The target was a nitroreductase/quinone reductase family protein from an unclassified Streptomyces.

Target sequence: MTSSIEEIITRFRANGGEVGGPFAGKHILLLHTVGRRSGQPLVNPLLYLTEGEALVVAGVNGGAEHDPQWVADLVAAGRATVELPDRQVVVRPYVLRGGDEYDRLYVRLLEYWSDLRAYSARAPRTIPIIKLERLAPAGCRVA

Starting antibody Fv, numbered sequentially along each chain: VH: QVQLVQSGAEVKKPGSSVKVSCKVSGGSIRSYLINWVRQAPGQGLEWMGRIAPIVGIANYAQKFQGRVTITADESTSTAYMELSSLRSEDTAVYYCARNDLPFALDIWGQGTMVTVSS VL: DIQMTQSPSSLSASVGDRVTITCQASQDIYTNLNWYQHKPGKAPNLLISDATSLQTGVPSRFSGSGSGTHFTFTISSLQPEDIATYYCQHLNRRRPPTFGQGTKLEIK

This is the structural model for those sequences.
């Protein structure tokens, strides 16, 4: 019954960013990462919200014991490309695992996506929140 | 190595239909959006539409809405473009093209000449 | 729909010349701009994606720049094999893809 990751990515690309199902009415981005051991390119569909110029995502992994692999892959790379329905942007990750900013963003994510409460309760870890800050295109130097 | 191989040239009468095939070799059609683009003699490139085979979603340019049907057969890794109610203005080379990069058509078929004449 | 306007419609240049073609979008398209080379009797060939990204195997004499609504394609030193028509193209997931009208490049 659940669509595969490949089907979700294809729906995103064919349908102007709308993927349907459990993501109906939600904003989705495709995070492009490289497996840190395999070197293989990966595409990760993620719910997000916008704060200023940043895109905010969470490493939910269905409330599983461990973070999703893309979190570690993203941190190891230090940057990634985000595919939005109408453009792509290069981003730098800032991982939050607690503190005042984490708490504030968690509340915003929960208001946007209430299922996060159940996943947080299930997970034997703090769900990381990642701020994706936009950078200039590849080949430009930014501070 | 992925290649897009199109069906051969066709000569058609006005009022008829044409169906051009585009076979993906060296890979599966599942992972791509297949686009159709044409070029009439002395004219530029014109996007007609596309299909996402794995989910069966097709989109069409407004100009061709109602005359074009784009389909895919996953079992044969082949996409099809059918254009109905042909007129002499539909004489063109028809290309299929893969969209596997986020926002570009990276691999193109060799083209299919369709001539509409009385 | 987003209109793409290329300039010039045709041009003639000598081998070794620097060639510049411009493309203007009717709306902000960020960097969603591609450049294709189309030689008679052949399929179009993607040269540049995302305004500036050179495709694998494309000679370094080709380059692209720009963002927003104004884009530039450059051949730094024209070669005889560069005779073609060049097209800019907008493509994203929400708007129909559109091509510029093309620029026919000839060599004197």
């Amino acid at each position: 019954m659940t669509s595969s990751i490949e089907e979700i990515i294809t729906r995103f690309r064919a349908n102007g960013g709308e993927v349907g199902g459990p993501f109906a009415g939600k904003h989705i981005l495709l995070l492009h990462t490289v497996g840190r051991r395999s070197g293989q390119p990966l595409v990760n569909p993620l719910l997000y919200l916008t704060e200023g110029e940043a895109l905010v995502v969470a490493g939910v992994n269905g409330g599983a014991e461990h973070d999703p692999q893309w979190v570690a892959d993203l941190v190891a790379a230090g940057r990634a490309t985000v595919e939005l329905p109408d453009r792509q942007v290069v981003v730098r990750p800032y991982v939050l695992r607690g503190g005042d900013e984490y708490d504030r963003l968690y509340v915003r994510l929960l208001e946007y996506w209430s299922d996060l409460r159940a996943y947080s309760a299930r997970a034997p870890r703090t769900i990381p929140i990642i701020k994706l800050e936009r950078l200039a295109p590849a080949g430009c130097r930014v501070a | 190595q992925v290649q897009l191989v199109q069906s051969g040239a066709e000569v058609k009468k006005p009022g008829s239909s044409v169906k051009v095939s585009c076979k993906v070799s060296g890979g599966s059609i599942r992972s791509y959006l297949i686009n159709w683009v044409r070029q009439a003699p002395g004219q530029g490139l014109e996007w007609m539409g596309r299909i996402a085979p794995i989910v069966g979603i097709a989109n069409y340019a407004q100009k061709f809405q109602g005359r074009v049907t784009i389909t895919a057969d996953e079992s044969t890794s082949t996409a099809y473009m059918e254009l109905s109610s042909l007129r002499s203005e539909d004489t063109a080379v028809y290309y299929c093209a893969r969209n596997d990069l986020p926002f570009a058509l990276d691999i193109w078929g060799q083209g299919t000449m369709v001539t509409v004449s009385s | 729909d987003i209109q793409m306007t290329q300039s010039p419609s045709s041009l003639s240049a000598s081998v070794g010349d620097r060639v510049t073609i411009t493309c203007q979008a009717s709306q902000d398209i960020y960097t969603n701009l591609n450049w294709y080379q189309h030689k008679p009797g052949k399929a179009p060939n993607l040269l540049i994606s995302d305004a500036t990204s050179l495709q694998t195997g494309v000679p370094s004499r080709f380059s692209g720049s720009g963002s927003g609504t104004h884009f530039t394609f450059t051949i730094s030193s024209l070669q005889p094999e560069d005779i073609a028509t060049y097209y800019c193209q907008h493509l994203n997931r929400r708007r129909p893809p559109t091509f510029g009208q093309g620029t026919k490049l000839e060599i004197k």

Nothing here was measured; every structure and outcome is a prediction.

## VH position 59

VH N59R improved predicted binding. The CDR-H2 asparagine had only grazed target A14, whereas the longer arginine hydrogen-bonded to target N15, and VH R50 gained a bond to the A14 backbone. Extra reach toward this loop probably helped. The mutant became the incumbent, the best design so far.

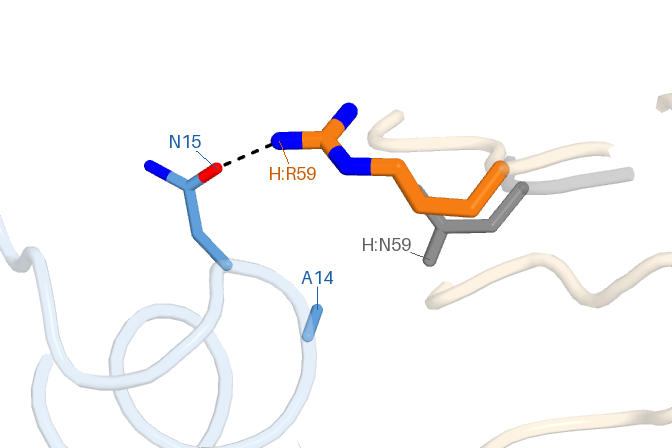
VH N59R beside target A14 and N15, with the old side chain gray, the new one orange and target residues blue. Each close-up shows one of several predicted models, with close polar atoms joined by dashes; the text goes by what most predictions agree on, which may be fewer bonds.

## VH 54 and VL 93

With VH I54R and VL R93N, computed binding went up, and both changes were carried forward. In CDR-H2, R54 still touched target E7 and T10 but left E6. In CDR-L3, R93 had formed a salt bridge with target E83 while sitting near the positive R13. Asparagine gave up the bridge and the repulsion, keeping the backbone hydrogen bond to target P85. Charge relief may explain the gain, although neither change was tested alone.

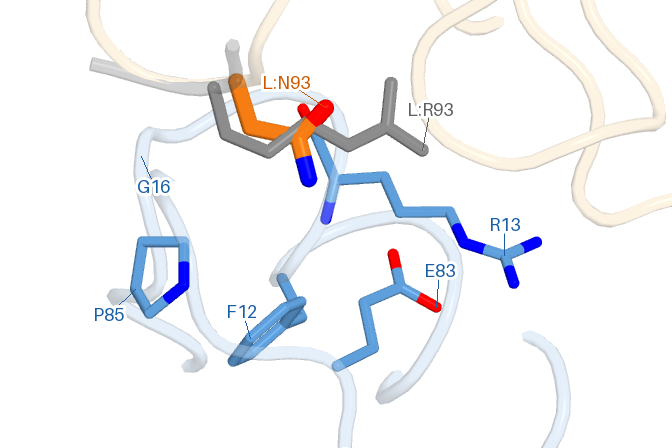
VL R93N with target F12, R13, G16, E83 and P85.

## VH 31, 55, 57 and VL 93

Combining VH S31A, V55I and I57T with VL N93D sharply reduced predicted binding. Along the target's helix, VH position 31 lost I9, 55 lost E7 and 57 lost A14. VL D93 also brought negative charge close to target E83. Thinner packing and repulsion could both have contributed.

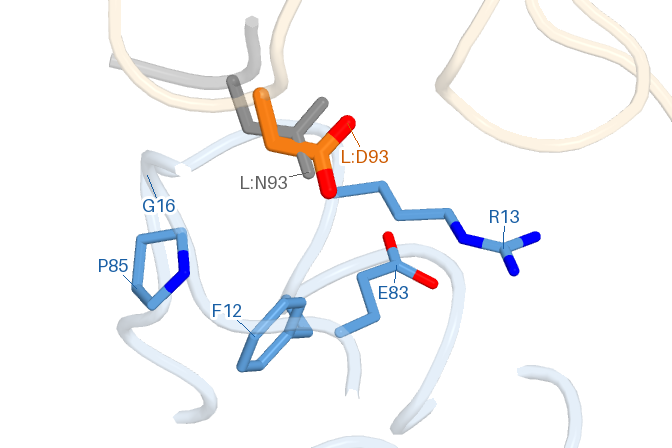
VL N93D with target F12, R13, G16, E83 and P85.

## VH position 33

VH L33Y was predicted to be very harmful. Like leucine, the CDR-H1 tyrosine lay against target R13 and A14, and it added a hydrogen bond to the T10 backbone. However, VH S31 lost target I9 and VH P102 lost target Q88, suggesting that the bulky ring displaced its surroundings.

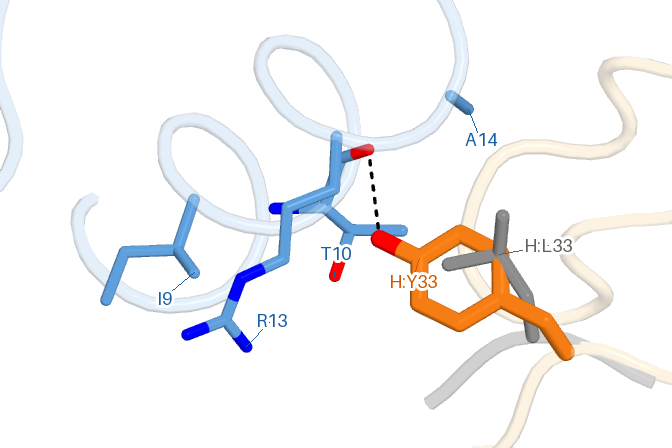
VH L33Y with target I9, T10, R13 and A14.

## VH 30 and VL 30, 31, 94

The mutant carrying VH R30F and VL Y30E, T31L and R94Q was far inferior by the score. VL E30 traded tyrosine's hydrogen bond to target R87 for a salt bridge, VL L31 reached target C140, and VL Q94 preserved the contacts with target G16 and P85. VH F30, though, lost the acidic target E6, a natural partner for arginine. That is one possible cause among several.

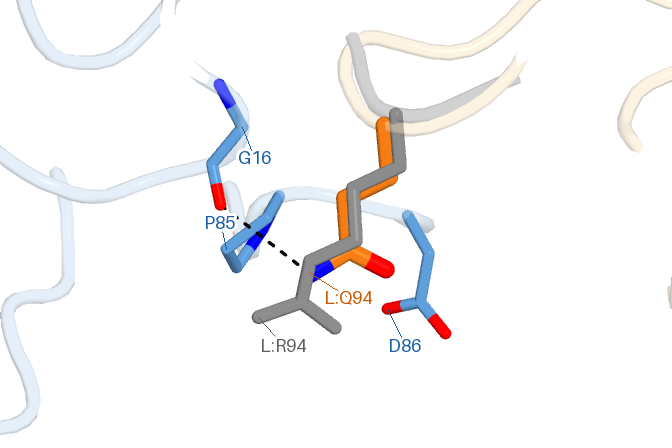
VL R94Q with target G16, P85 and D86.

## VL position 50

VL D50G left predicted binding essentially unchanged, and the incumbent stayed. The CDR-L2 aspartate had only brushed target Q88, so glycine apparently had little to lose.

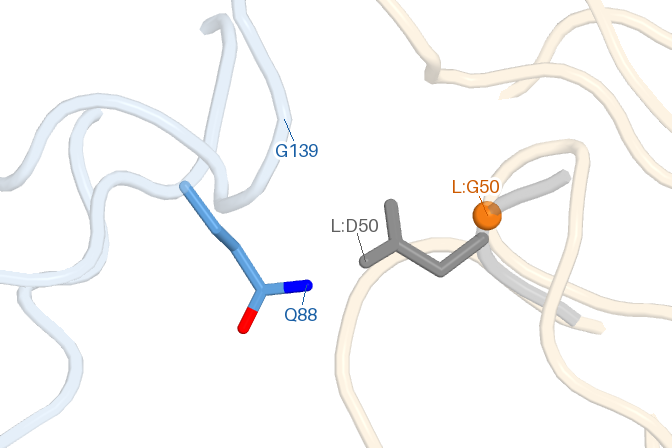
VL D50G with target Q88 and G139.

## VL position 32

After VL N32R, computed binding went down steeply. The CDR-L1 asparagine had hydrogen-bonded to the backbone of target D86. Arginine rested against D86 and R87 without that bond or a salt bridge, so a short polar side chain seems to fit this loop better.

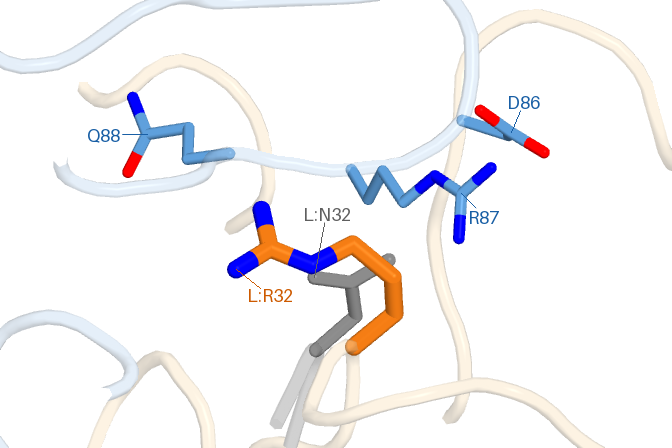
VL N32R with target D86, R87 and Q88.

## VH 103 and VL 92

Together, VH F103I and VL N92L greatly reduced predicted binding. The complex could not be modelled reliably, leaving the new contacts unknown. In the incumbent, the CDR-H3 phenylalanine covered target D86, R87 and Q88, while VL N92 touched D86. Losing either the broad ring or the polar amide may have unsettled this patch.

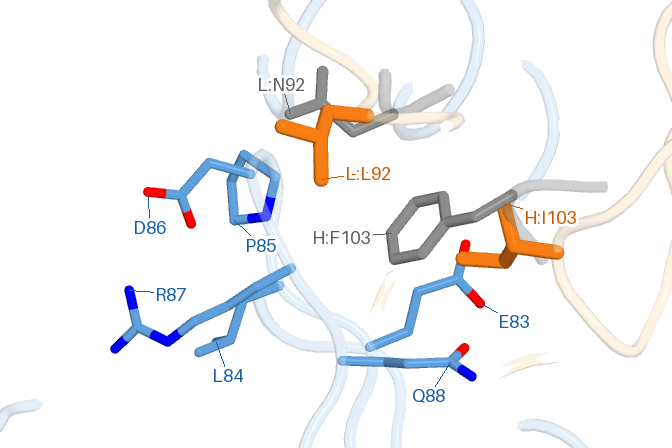
VH F103I and VL N92L with target residues E83 through Q88.

## VH 30 and VL 92

Pairing VH R30K with VL N92I proved far inferior by the score. The new residues kept their partners, target E6 and D86 respectively, but VL R94 lost its hydrogen bond to the target G16 backbone and VH P102 left target Q88. As with leucine, a hydrophobic residue at VL 92 may suit acidic D86 poorly, though neither was tried alone.

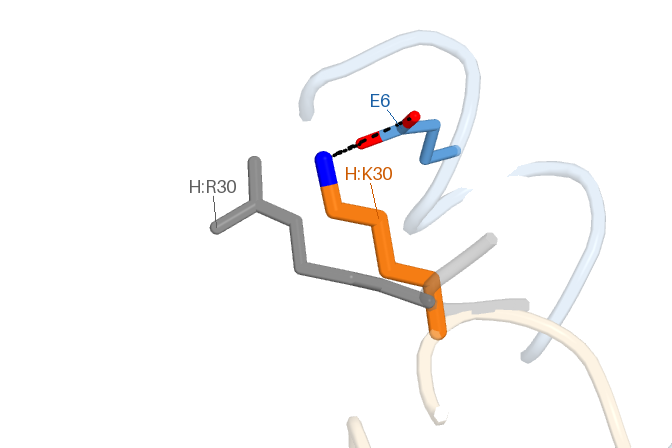
VH R30K with target E6.

## VH 54 and VL 94

VH R54I with VL R94K was predicted to be harmless but no advance, and was not kept. Isoleucine regained target E6, and VH S31 formed hydrogen bonds to E6 and T10. VL K94 lost target G16 but made a backbone bond to P85. These effects may have cancelled, or VH 54 may simply not need a charge.

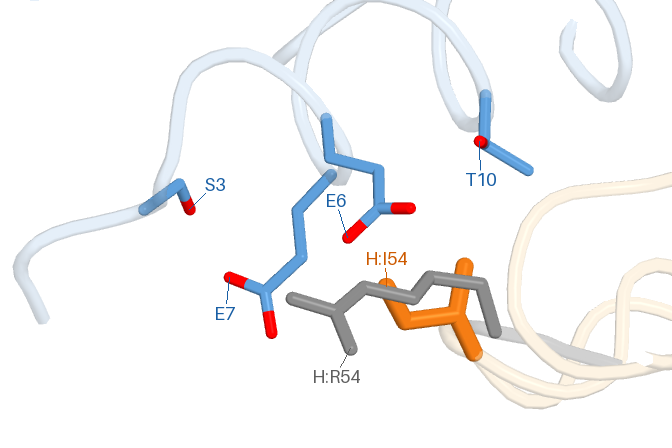
VH R54I with target S3, E6, E7 and T10.

## VH 102 and VL 31

Computed binding fell a long way with VH P102L and VL T31I. The CDR-H3 proline had nestled against target E83 and Q88; leucine merely skimmed R141. VL I31 reached target C140 and R141, but VL N93 lost its packing with target P85. Proline's rigidity may help hold CDR-H3 in place, and the new peripheral contacts did not compensate.

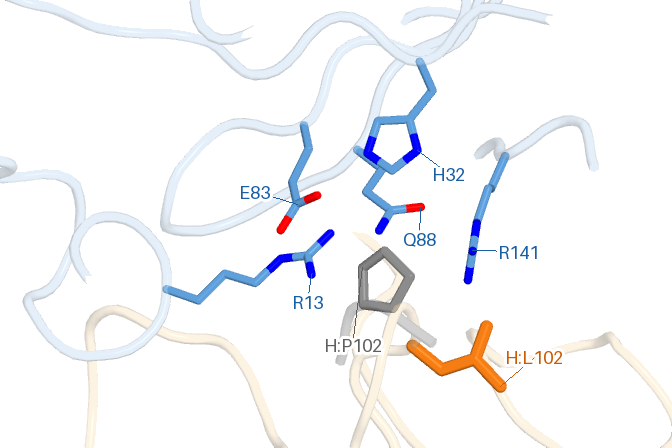
VH P102L with target R13, H32, E83, Q88 and R141.

## VH 33, 54, 99 and 101

The combination of VH L33I, R54L, N99R and L101N improved predicted binding and became the incumbent. VH I33 kept target R13 and A14, while VH L54 spanned target E6, E7 and T10. In CDR-H3, N101 lightly touched target H32, and position 99, previously without a steady partner, formed a salt bridge with target E83 despite lying near R13. That bridge is a plausible source of the gain, but the changes share the credit.

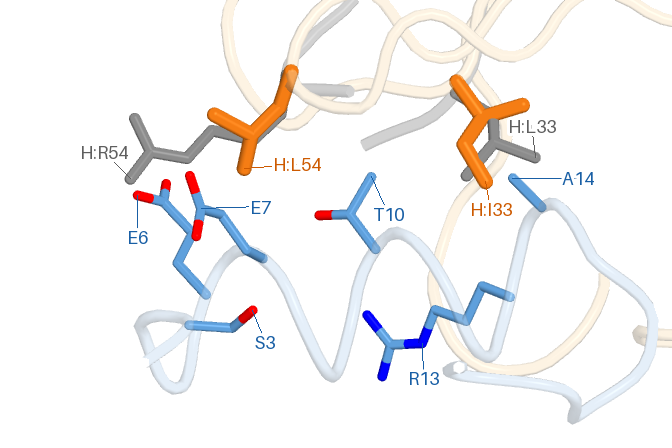
VH R54L and L33I with target S3, E6, E7, T10, R13 and A14.

## VH position 99

VH R99E was predicted to be severely harmful, and yielded no trustworthy binding geometry. Glutamate might have complemented target R13, but it removed the salt bridge and would presumably repel target E83. The acidic neighbor therefore seems to set the charge preference here.

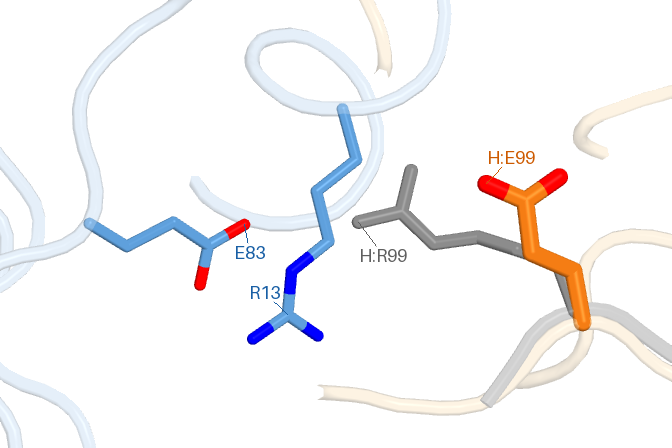
VH R99E, laid onto the earlier design's pose, with target R13 and E83.

## VH 55, 59 and VL 30, 93

VH V55I and R59L with VL Y30D and N93G reduced predicted binding heavily. VH I55 shifted from target E7 and T10 toward A14, and VH L59 lost the bond to target N15. VL D30 left target R87 for a salt bridge with R134. VL N93 had by now been bonding to target E83 and the G16, L84 and P85 backbones; glycine retained only the P85 bond. These losses probably outweighed the new bridge.

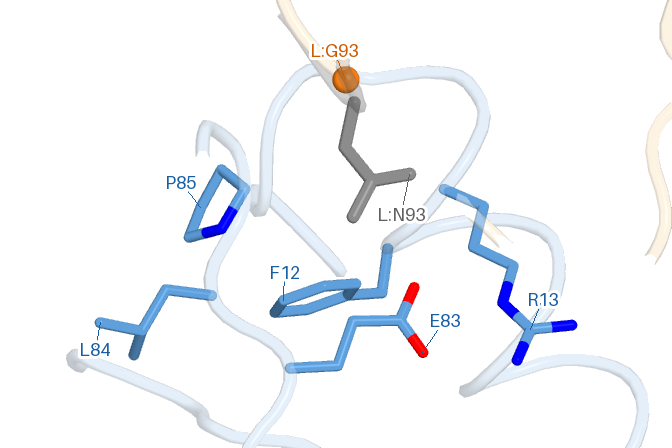
VL N93G with target F12, R13, E83, L84 and P85.

## What the predictions favor

The best design carried VH L33I, I54L, N59R, N99R and L101N, plus VL R93N. Its predicted binding was far better than the start's, with a confidently modelled interface.

Final sequence: VH: QVQLVQSGAEVKKPGSSVKVSCKVSGGSIRSYIINWVRQAPGQGLEWMGRIAPLVGIARYAQKFQGRVTITADESTSTAYMELSSLRSEDTAVYYCARRDNPFALDIWGQGTMVTVSS VL: DIQMTQSPSSLSASVGDRVTITCQASQDIYTNLNWYQHKPGKAPNLLISDATSLQTGVPSRFSGSGSGTHFTFTISSLQPEDIATYYCQHLNNRRPPTFGQGTKLEIK

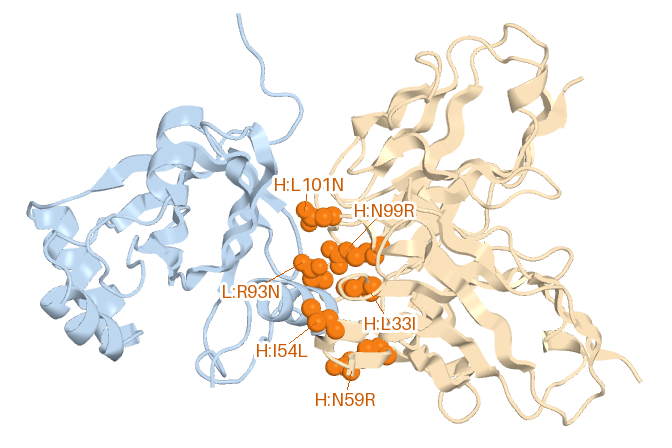
The final complex, with the target pale blue, the binder pale orange and side chains differing from the start as orange spheres.

Along the target's E6 to A14 helix, the predictions favored aliphatic side chains at VH 33, 54, 55 and 57, flanked by VH R30 and S31 at E6 and VH R59 reaching N15. At the target's E83 to Q88 stretch, they favored positive VH R99 facing E83, VH P102 and F103 against Q88, and VL Y30 against R87. Short, neutral asparagines at VL 32, 92 and 93 supplied hydrogen bonds to that stretch's backbone.

The clearest things to avoid, each tested alone, were tyrosine at VH 33, glutamate at VH 99 and arginine at VL 32. Evidence from combined changes also argued, less firmly, against hydrophobic residues at VL 92, aspartate or glycine at VL 93, and replacing VH R30, P102 or F103.